# Editing a nanobody against a Saccharospirillum DUF6942 family protein

Target, a DUF6942 family protein from Saccharospirillum: MFSLSGLGDRSPLLVVCTPHRPPGIQSDRSKGVLPLVRNQLEQLTQAGGNHWRKIFNLYAKLLHGLTPLEPDWQTCREQRLLQTDSACALVFEQKWIPEPGQLCIVMGQTYGRSLGWMANDQVLPAEHPFVQHPEQAVIVTPYFDYRQLSNARLTSLVQLIAGEHPHWLTAFSKRSHQFSADN

Starting nanobody, numbered sequentially along the chain: DVQLVESGGGLVQPGGSLRLSCVASGFTFSSYDMGWVRQAPGKGLEWVSYIYTKGVAIYADSVEGRFAISRDNAKNTLYLQMNRLKPEDTAVYYCAKEYFNDGEYGLWEIGIAGQGTQVTVSS

The two are predicted to dock like this:
């Protein structure tokens, strides 16, 4: 019997990796990644407290920043984040090797080091707090907490992705527009 | 009625260690995220570390790898283990209860209620 590996689209292009698992997620009907339906995110937020509220809010802000299809990030959170065909997933407590066409975001330098994406003596630079892996499409970022991943840092992350992964962003934008047209 | 009593500060040489404690009362400690902030002489408040109700810890870049925050909900006590101390860590350290405001970037309030505890790192 597998436990859930994550939440979101089962065919993602964007994969955010966290060292934690939200409480209250259990499904004997699902293995791997569980797509969310509308309103299910609020239930997870209630169970997970401010810790998980901040993770989901910051992921929604990232998603909306990369593809601003909705009026605001709150609408993106409610209507697109981690749903079927959204092209985004959140993976728990495991090293995810990006498949062709995927971009992985690893939240936190401690987690990035523990997974081998950063050297043990490497730190996120203060003025540009992102480390890109030299061979894999993996970016280590500050932890998804407002004190670590501020508005300014989130904007910088979106700019980094747009500048360093433009073909990925084109593909991601296409999938996101298809999601928006279908919903 | 919120009370936060910090202790454990002192004078220490560079490279030394200290363990700070904060005993909380007047609220349900286990229901609130908690943190440490510090104020160096002549400077504003600087966030140091933060711990969620279930123990997940977050650190400012300047202290990560050197400091370890923890909590004991049964004792209403917050801890900060400070290792490899540097002169730059000299400050008054305050325990803080967090109020989280809805929804917007950077909207949060740190509730400082104690007198703090002085940490002095002097070569």
């Amino acid at each position: 019997m597998f436990s859930l590996s994550g939440l979101g689209d089962r065919s993602p292009l964007l994969v955010v990796c966290t060292p934690h698992r939200p409480p209250g997620i259990q499904s004997d009907r699902s293995k791997g990644v569980l797509p969310l339906v509308r309103n299910q995110l609020e239930q997870l937020t209630q169970a997970g407290g401010n810790h998980w509220r901040k993770i989901f809010n910051l992921y929604a802000k990232l998603l909306h920043g990369l593809t601003p299809l909705e009026p605001d990030w709150q609408t993106c959170r409610e209507q697109r984040l981690l749903q079927t065909d959204s092209a985004c997933a959140l993976v728990f407590e495991q090293k995810w090797i990006p498949e062709p066409g995927q971009l992985c975001i690893v939240m936190g330098q401690t987690y990035g080091r523990s997974l081998g994406w950063m050297a043990n003596d490497q730190v996120l630079p203060a003025e540009h707090p992102f480390v890109q892996h030299p061979e894999q499409a993996v970016i280590v970022t500050p932890y998804f907490d407002y004190r670590q991943l501020s508005n300014a840092r989130l904007t910088s992350l979106v700019q980094l992705i747009a500048g360093e992964h433009p073909h990925w962003l084109t593909a991601f934008s296409k999938r996101s527009h298809q999601f928006s047209a279908d919903n | 009625d919120v009370q936060l009593v910090e202790s454990g500060g002192g004078l220490v040489q560079p490279g030394g260690s200290l363990r700070l404690s904060c005993v909380a009362s007047g609220f349900t400690f286990s229901s609130y995220d908690m943190g440490w902030v510090r104020q160096a002489p002549g400077k504003g408040l600087e966030w140091v570390s933060y711990i969620y109700t279930k123990g997940v810890a977050i650190y400012a870049d300047s202290v990560e790898g050197r400091f370890a925050i923890s909590r004991d909900n049964a004792k209403n006590t917050l801890y900060l283990q400070m290792n490899r101390l540097k002169p730059e860590d000299t400050a008054v350290y305050y325990c803080a209860k967090e109020y989280f405001n809805d929804g917007e970037y950077g909207l949060w309030e740190i509730g400082i209620a104690g007198q703090g505890t002085q940490v002095t790192v002097s070569s």

All structures and binding outcomes here are computed predictions, not measurements.

## Trial 1: Tyr52Lys

The binder's Tyr52 lay against target Asn50, His51 and Lys54 and hydrogen-bonded to Asp145. Tyr52Lys was expected to lower affinity sharply, and the starting design remained the parent, the base for further edits. The variant could not be placed reliably on the target. Lysine probably suffered from lacking the ring and bringing positive charge near target Lys54.

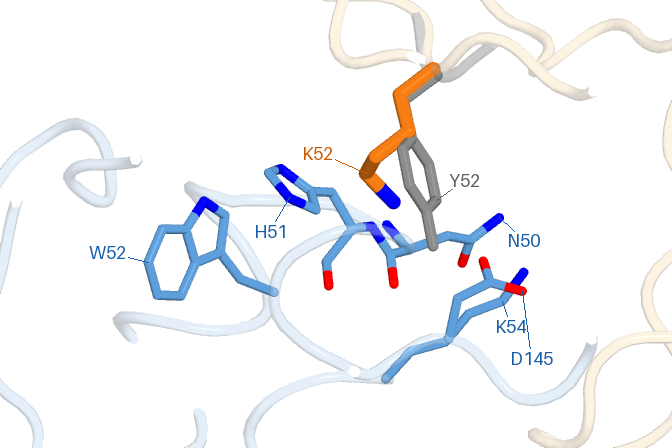
Tyr52Lys overlaid on the parent's pose near target Asn50, His51, Lys54 and Asp145, with the old side chain gray, the new one orange and target residues blue. Dashes in these pictures mark polar contacts in a single prediction; the description keeps to bonds found in a majority of the models.

## Trial 2: Tyr50Pro, Tyr52Phe and Gly103Arg

The binder's Tyr50 hydrogen-bonded to target Lys54 and leaned on Arg147, Tyr52 bonded to target Asp145, and Gly103 grazed target Lys61. With Tyr50Pro, Tyr52Phe and Gly103Arg, modelled binding dropped steeply, and the parent stayed. No dependable pose emerged. Losing both hydroxyls, or straining the strand with proline, may have contributed.

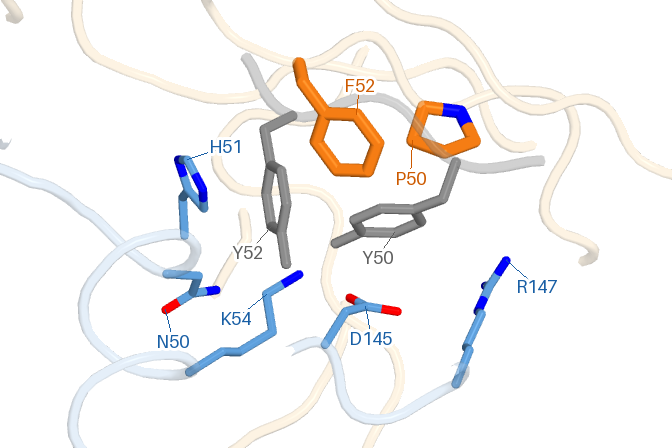
Tyr50Pro and Tyr52Phe with target Asn50, His51, Lys54, Asp145 and Arg147.

## Trial 3: Tyr50Gln, Tyr52Thr and Glu98Tyr

The same tyrosines changed alongside binder Glu98, which formed salt bridges with target Lys54 and Arg147. Upon these edits, the complex was predicted to form far less readily, and they were dropped. The binder's placement was uncertain, but smaller polar residues plausibly replaced the rings poorly, and a complementary charge was gone.

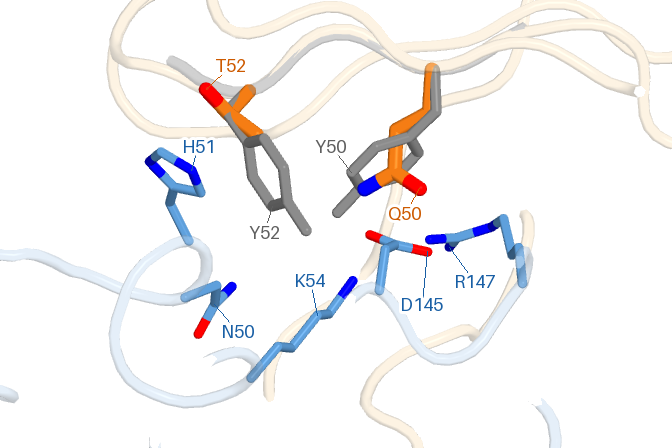
Tyr50Gln and Tyr52Thr overlaid on the parent's pose, with target Lys54, Asp145 and Arg147.

## Trial 4: Lys54Ser

The binder's own Lys54 only brushed target Pro23. Carrying Lys54Ser, the binder was improved in predicted binding and became the parent.

Ser54 lightly touched target His51. Binder Glu98 traded its salt bridges for a hydrogen bond to target Asn50, which binder Trp108 also reached, while Phe100 left target Arg53. Removing a long cationic side chain may have let the binder settle better against a basic surface.

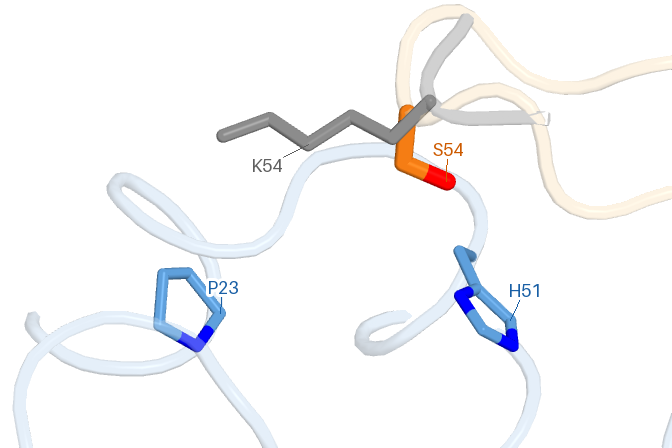
Binder Lys54Ser with target Pro23 and His51.

## Trial 5: Val56Trp and Ile58Arg

Binder Val56 rested on target His20 and His51, and Ile58 on target Tyr143 and Asp145. Together, Val56Trp and Ile58Arg were predicted to be affinity-reducing and were not kept. Trp56 retained the histidines, but Arg58 held only Tyr143. The binder shifted, and its Asp33 and Tyr52 lost target Asn50, suggesting that the added bulk displaced it.

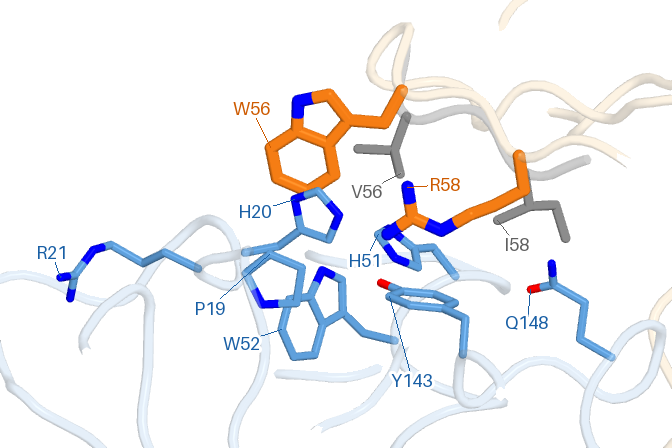
Val56Trp and Ile58Arg with target His20, His51, Tyr143 and Gln148.

## Trial 6: Tyr52His

Binder Tyr52 still linked target Asn50, His51 and Lys54 with Asp145. Tyr52His was expected to lower affinity greatly and was discarded. No trustworthy pose resulted. Although aromatic and polar, histidine is probably too short to reach as tyrosine's hydroxyl did.

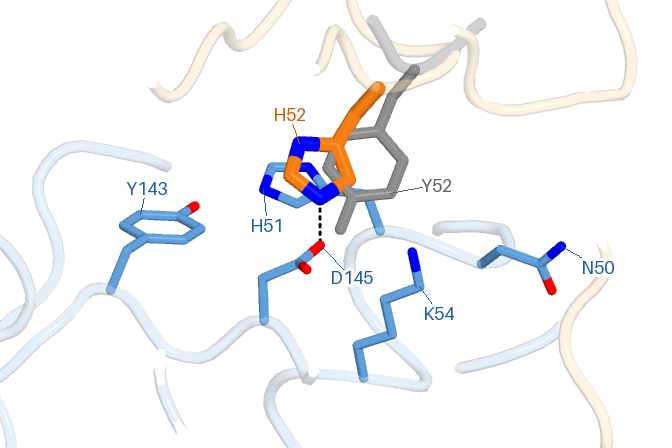
Tyr52His with target Asn50, His51, Lys54 and Asp145.

## Trial 7: Asn101Ile

Binder Asn101 had no consistent contact with the target. When Asn101Ile was tried, modelled binding held about steady, and the parent stayed. Isoleucine found no lasting partner either, which likely explains the result, although binder Glu104 gained a backbone hydrogen bond with target Gln74.

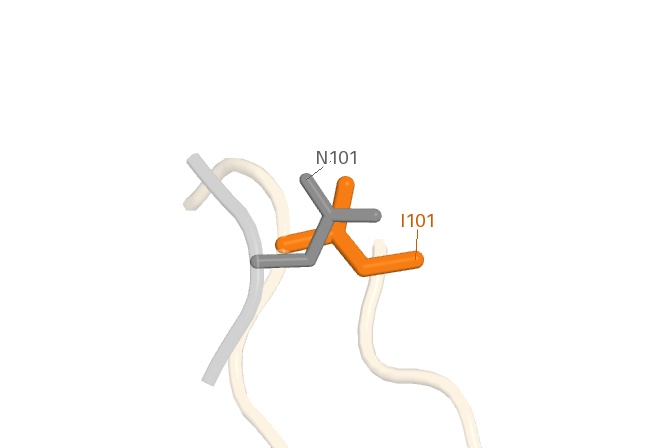
Asn101Ile, with no target residue close enough to draw.

## Trial 8: Glu104Asp, Tyr105Asp and Trp108Tyr

In the parent, Glu104 had no stable partner, Tyr105 engaged target Lys61, Tyr146 and Asn151, and Trp108 lay against target Asn50 and Lys54. Upon the three edits, the complex was predicted to form about as readily, and none was kept.

Asp104 made backbone hydrogen bonds with target Trp73 and Gln74, as did Asp105 with target Lys61. Tyr108 hydrogen-bonded to target Lys54 and Arg147. These gains may have offset the loss of Tyr105's contacts and of binder Glu98's bond to target Asn50.

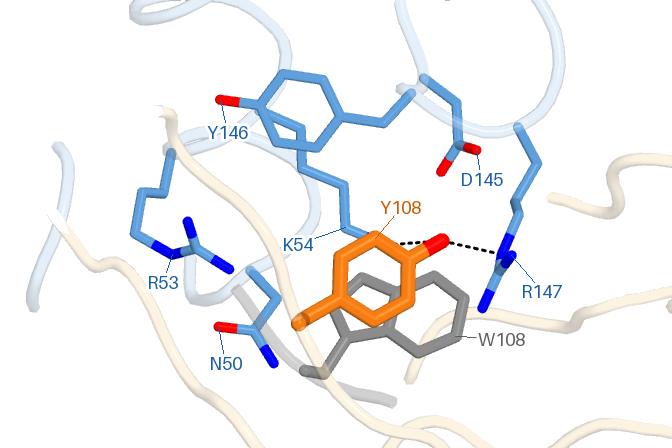
Trp108Tyr with target Asn50, Lys54, Tyr146 and Arg147.

## Trial 9: Gly103Asp, Tyr105Asp and Leu107Asp

Binder Gly103 made no lasting contact, Tyr105 sat against target Lys61, Tyr146 and Asn151, and Leu107 skimmed target Tyr146. Carrying aspartate at all three positions, the binder was improved in predicted binding and became the parent.

Of the new residues, only Asp105 touched the target, faintly, at Trp73. Elsewhere, binder Asp61 gained a salt bridge to target Arg153, and Phe100 returned to target Arg53. The local contacts did not explain the gain; longer-range attraction to the basic site might.

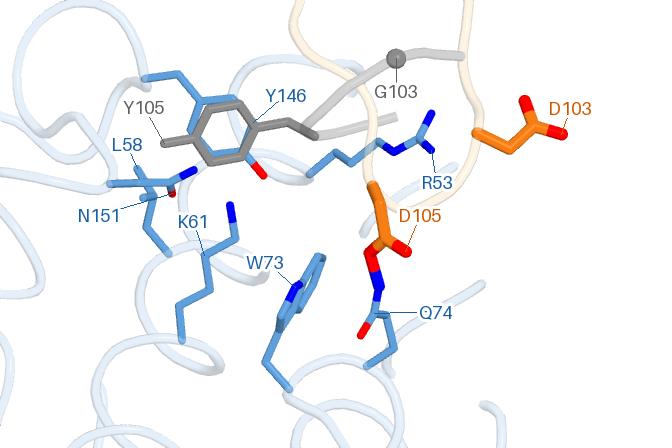
Gly103Asp and Tyr105Asp with target Arg53, Lys61, Trp73, Tyr146 and Asn151.

## Trial 10: Tyr52Trp and Ser54Thr

Binder Tyr52 held its usual partners, and Ser54 now hydrogen-bonded to target His51. Tyr52Trp with Ser54Thr was computed to be affinity-reducing and was set aside. Trp52 covered target Asn50, His51, Tyr143 and Asp145, but lost Lys54 and the Asp145 hydrogen bond. Thr54 merely grazed target Gly48 and His51. The missing hydrogen bond at either position could have mattered.

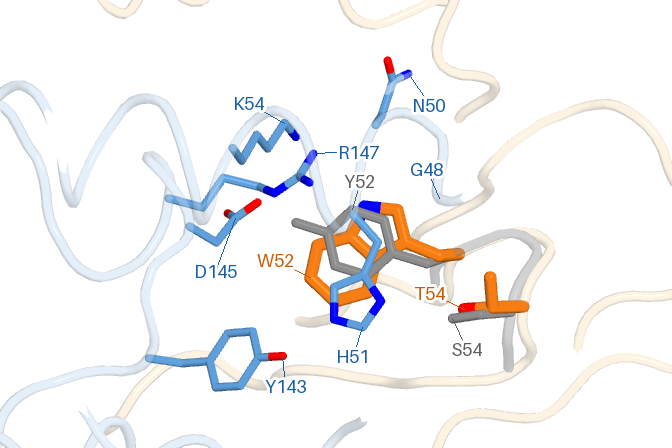
Tyr52Trp and Ser54Thr with target Gly48, His51, Tyr143 and Asp145.

## Trial 11: Tyr52Phe, Ile58Met and Glu104Lys

Binder Tyr52 bonded to target Asp145, Ile58 contacted target Tyr143 and Asp145, and Glu104 brushed target Trp73, Gln74 and Arg77. The combined edits were expected to lower affinity sharply, so the parent stayed.

In a shifted pose, Phe52 kept only target His51, Met58 kept only target Tyr143, and Lys104 had no steady partner. Binder Glu98 ended up near the like-charged target Asp145. Both the lost hydroxyl and the charge reversal were plausible causes.

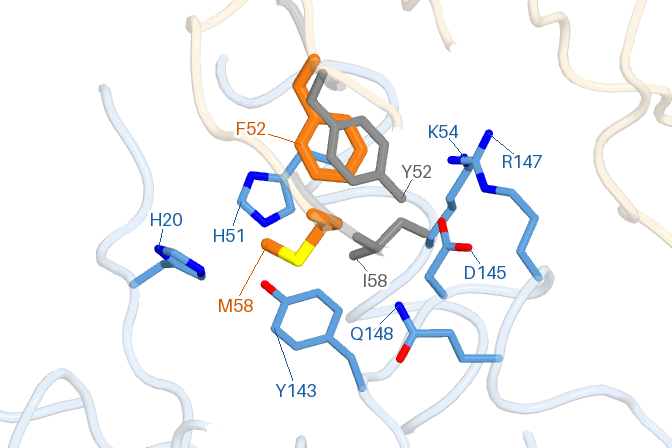
Tyr52Phe and Ile58Met with target His51, Tyr143 and Asp145.

## Trial 12: Val56Gly, Asn101Thr and Asp107Ile

Binder Val56 nestled against target His20 and His51, while Asn101 and Asp107 lacked stable contacts. With these three edits, modelled binding fell steeply, and they were abandoned. Gly56 scarcely reached target His51, Thr101 grazed target Arg53, and Ile107 remained unengaged. Binder Tyr52 lost target Asn50 and Lys54, so valine may have helped seat it, though the removed charge could also have counted.

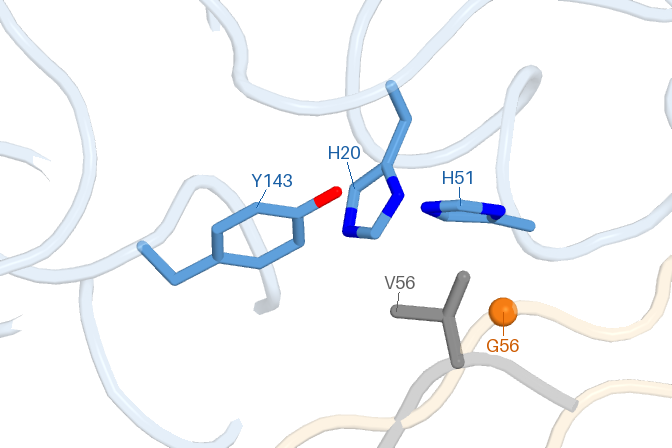
Val56Gly with target His20, His51 and Tyr143.

## Trial 13: Asn101Ile and Glu104Asp

Binder Asn101 remained unengaged, and Glu104 only skirted target Trp73, Gln74 and Arg77. Upon Asn101Ile and Glu104Asp, the complex was predicted to form far more readily, and this variant became the parent.

Ile101 settled among target Asn50, Arg53, Lys54 and Tyr146. Asp104 hydrogen-bonded to target Trp73 and Gln74, with backbone bonds to Lys61 and Asn151. Binder Asp103 now engaged target Arg53, Asn57 and Trp73, while Phe100 left target Arg53 and Asp61 lost its salt bridge.

Both edits had appeared in neutral variants, in trials 7 and 8. Seating the loop therefore probably required their combination, the aspartates from trial 9, or both.

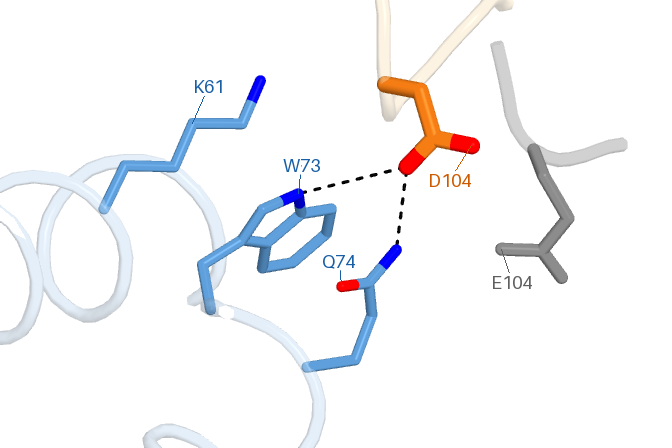
Glu104Asp with target Lys61, Trp73 and Gln74, the old binder overlaid on the new pose.

## Trial 14: Tyr50Ser, Asp103Arg and Asp107Glu

Binder Tyr50 hydrogen-bonded to target Lys54, while Asp103 and Asp107 formed salt bridges with target Arg53 and Arg147, respectively. Carrying the three edits, the binder was severely impaired in predicted binding and was not retained. Ser50 bonded to target Arg147, but neither Arg103 nor Glu107 held a partner. The pose moved, and binder Ile101 lost target Asn50. Repulsion between Arg103 and target Arg53 was a plausible contributor.

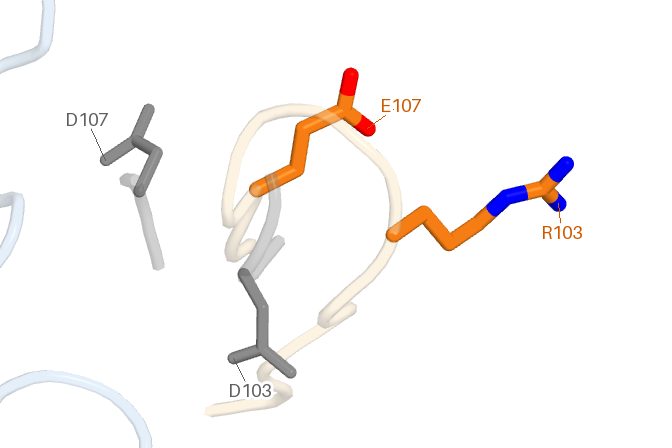
Asp103Arg and Asp107Glu, the old binder overlaid on the new pose, with no target residue near enough to draw.

## Trial 15: Asp103Asn

Besides pairing with target Arg53, binder Asp103 hydrogen-bonded to target Asn57, Lys61 and Tyr146 and touched Trp73. Asp103Asn was predicted to be affinity-reducing, so aspartate stayed. Asn103 kept no steady contact, and binder Tyr50 and Tyr52 lost their hydrogen bonds to target Lys54. Because asparagine is nearly the same size, the charge itself likely anchored this position.

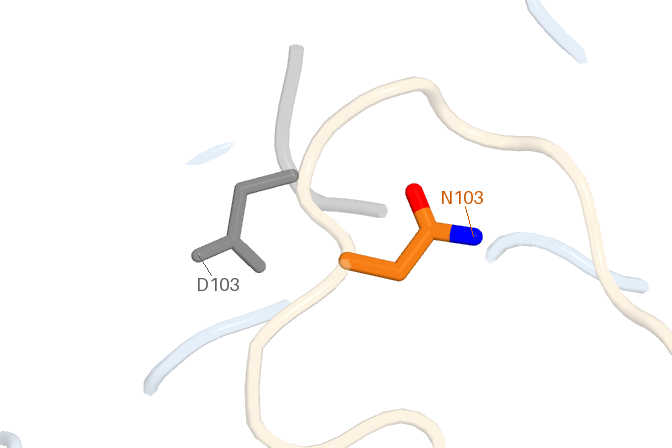
Asp103Asn, the old binder overlaid on the new pose, with no target residue near enough to draw.

## Trial 16: Glu98Asp

Binder Glu98 hydrogen-bonded to target Asn50. Glu98Asp was expected to lower affinity and was dropped. Asp98 only just reached Asn50, binder Tyr50 and Ile101 lost interactions with target Lys54, and Asp107 lost its bridge to target Arg147. With charge unchanged, glutamate's extra length appeared to matter.

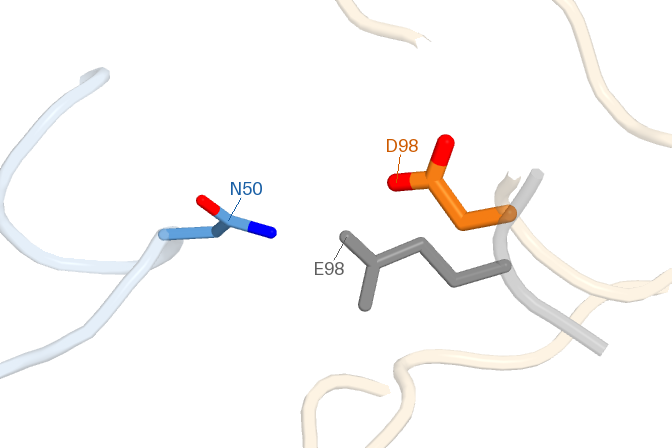
Glu98Asp with target Asn50.

## Trial 17: Tyr52Phe

Binder Tyr52 lay across target Asn50, His51 and Lys54, hydrogen-bonding to Lys54 and Asp145. When Tyr52Phe was tried alone, modelled binding dropped sharply, and tyrosine stayed. Phe52 touched only target His51, and binder Tyr50 and Trp108 lost their hydrogen bonds to target Lys54 and Asp145, respectively. This edit isolated the hydroxyl, which apparently positioned both the ring and its neighbours.

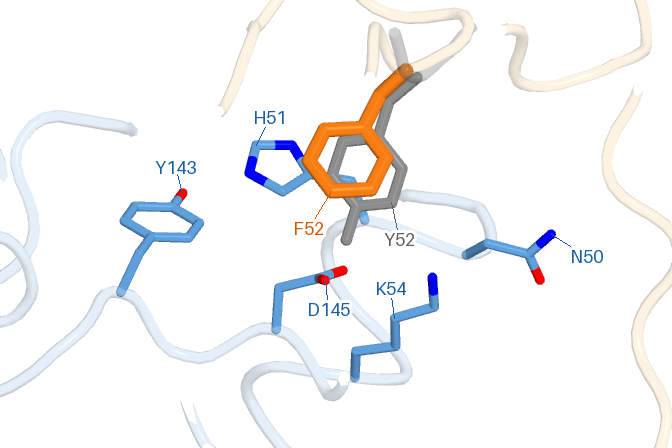
Tyr52Phe with target Asn50, His51, Lys54 and Asp145.

## Trial 18: Val56His and Tyr59Ser

Binder Val56 contacted target His20 and His51, and Tyr59 made a backbone hydrogen bond to target Gln148. Upon Val56His and Tyr59Ser, the complex was predicted to form about as readily, and the parent stayed. His56 kept the histidines and added target Tyr143, while Ser59 preserved the backbone bond. The pair was probably tolerated because the original interactions survived.

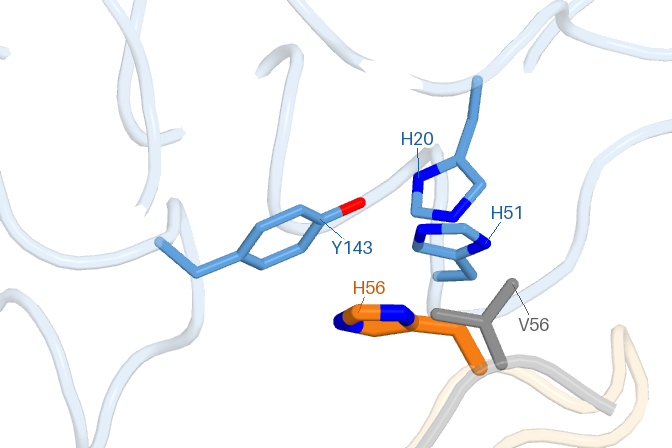
Val56His with target His20, His51 and Tyr143.

## The final design

The best design came from trial 13 and carried Lys54Ser, Asn101Ile, Gly103Asp, Glu104Asp, Tyr105Asp and Leu107Asp. It was predicted to bind far better than the start, with a confidently modelled interface.

Final sequence: DVQLVESGGGLVQPGGSLRLSCVASGFTFSSYDMGWVRQAPGKGLEWVSYIYTSGVAIYADSVEGRFAISRDNAKNTLYLQMNRLKPEDTAVYYCAKEYFIDDDDGDWEIGIAGQGTQVTVSS

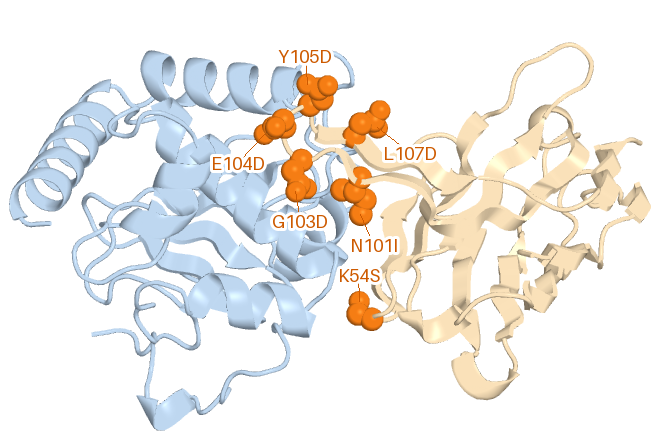
The final complex, target pale blue and binder pale orange, with side chains that differ from the start as orange spheres.

## What this target wants from a binder

The predictions favored tyrosine at binder position 52, its ring against target Asn50, His51 and Lys54 and its hydroxyl reaching Asp145. Every variant that replaced it fared worse. They also favored serine over lysine at 54, and glutamate over aspartate at 98 to reach target Asn50. Position 56 accepted valine or histidine against the target's histidines, and 59 seemed to need mainly its backbone. Binder Tyr50 and Ile58 looked worth keeping, though neither was edited alone.

In the binder's long loop, the predictions favored hydrophobic Ile101 followed by acidic residues: Asp103 facing target Arg53, Asp104 at target Trp73 and Gln74, and Asp107, alongside Glu109, facing target Arg147. These are best treated as a set, since Ile101 alone brought no predicted gain.

The models argued against removing the Tyr52 hydroxyl, neutralizing Asp103 or shortening Glu98. Combined edits also cast doubt on glycine or tryptophan at 56, and every variant that introduced lysine or arginine against this basic site was predicted to bind less well.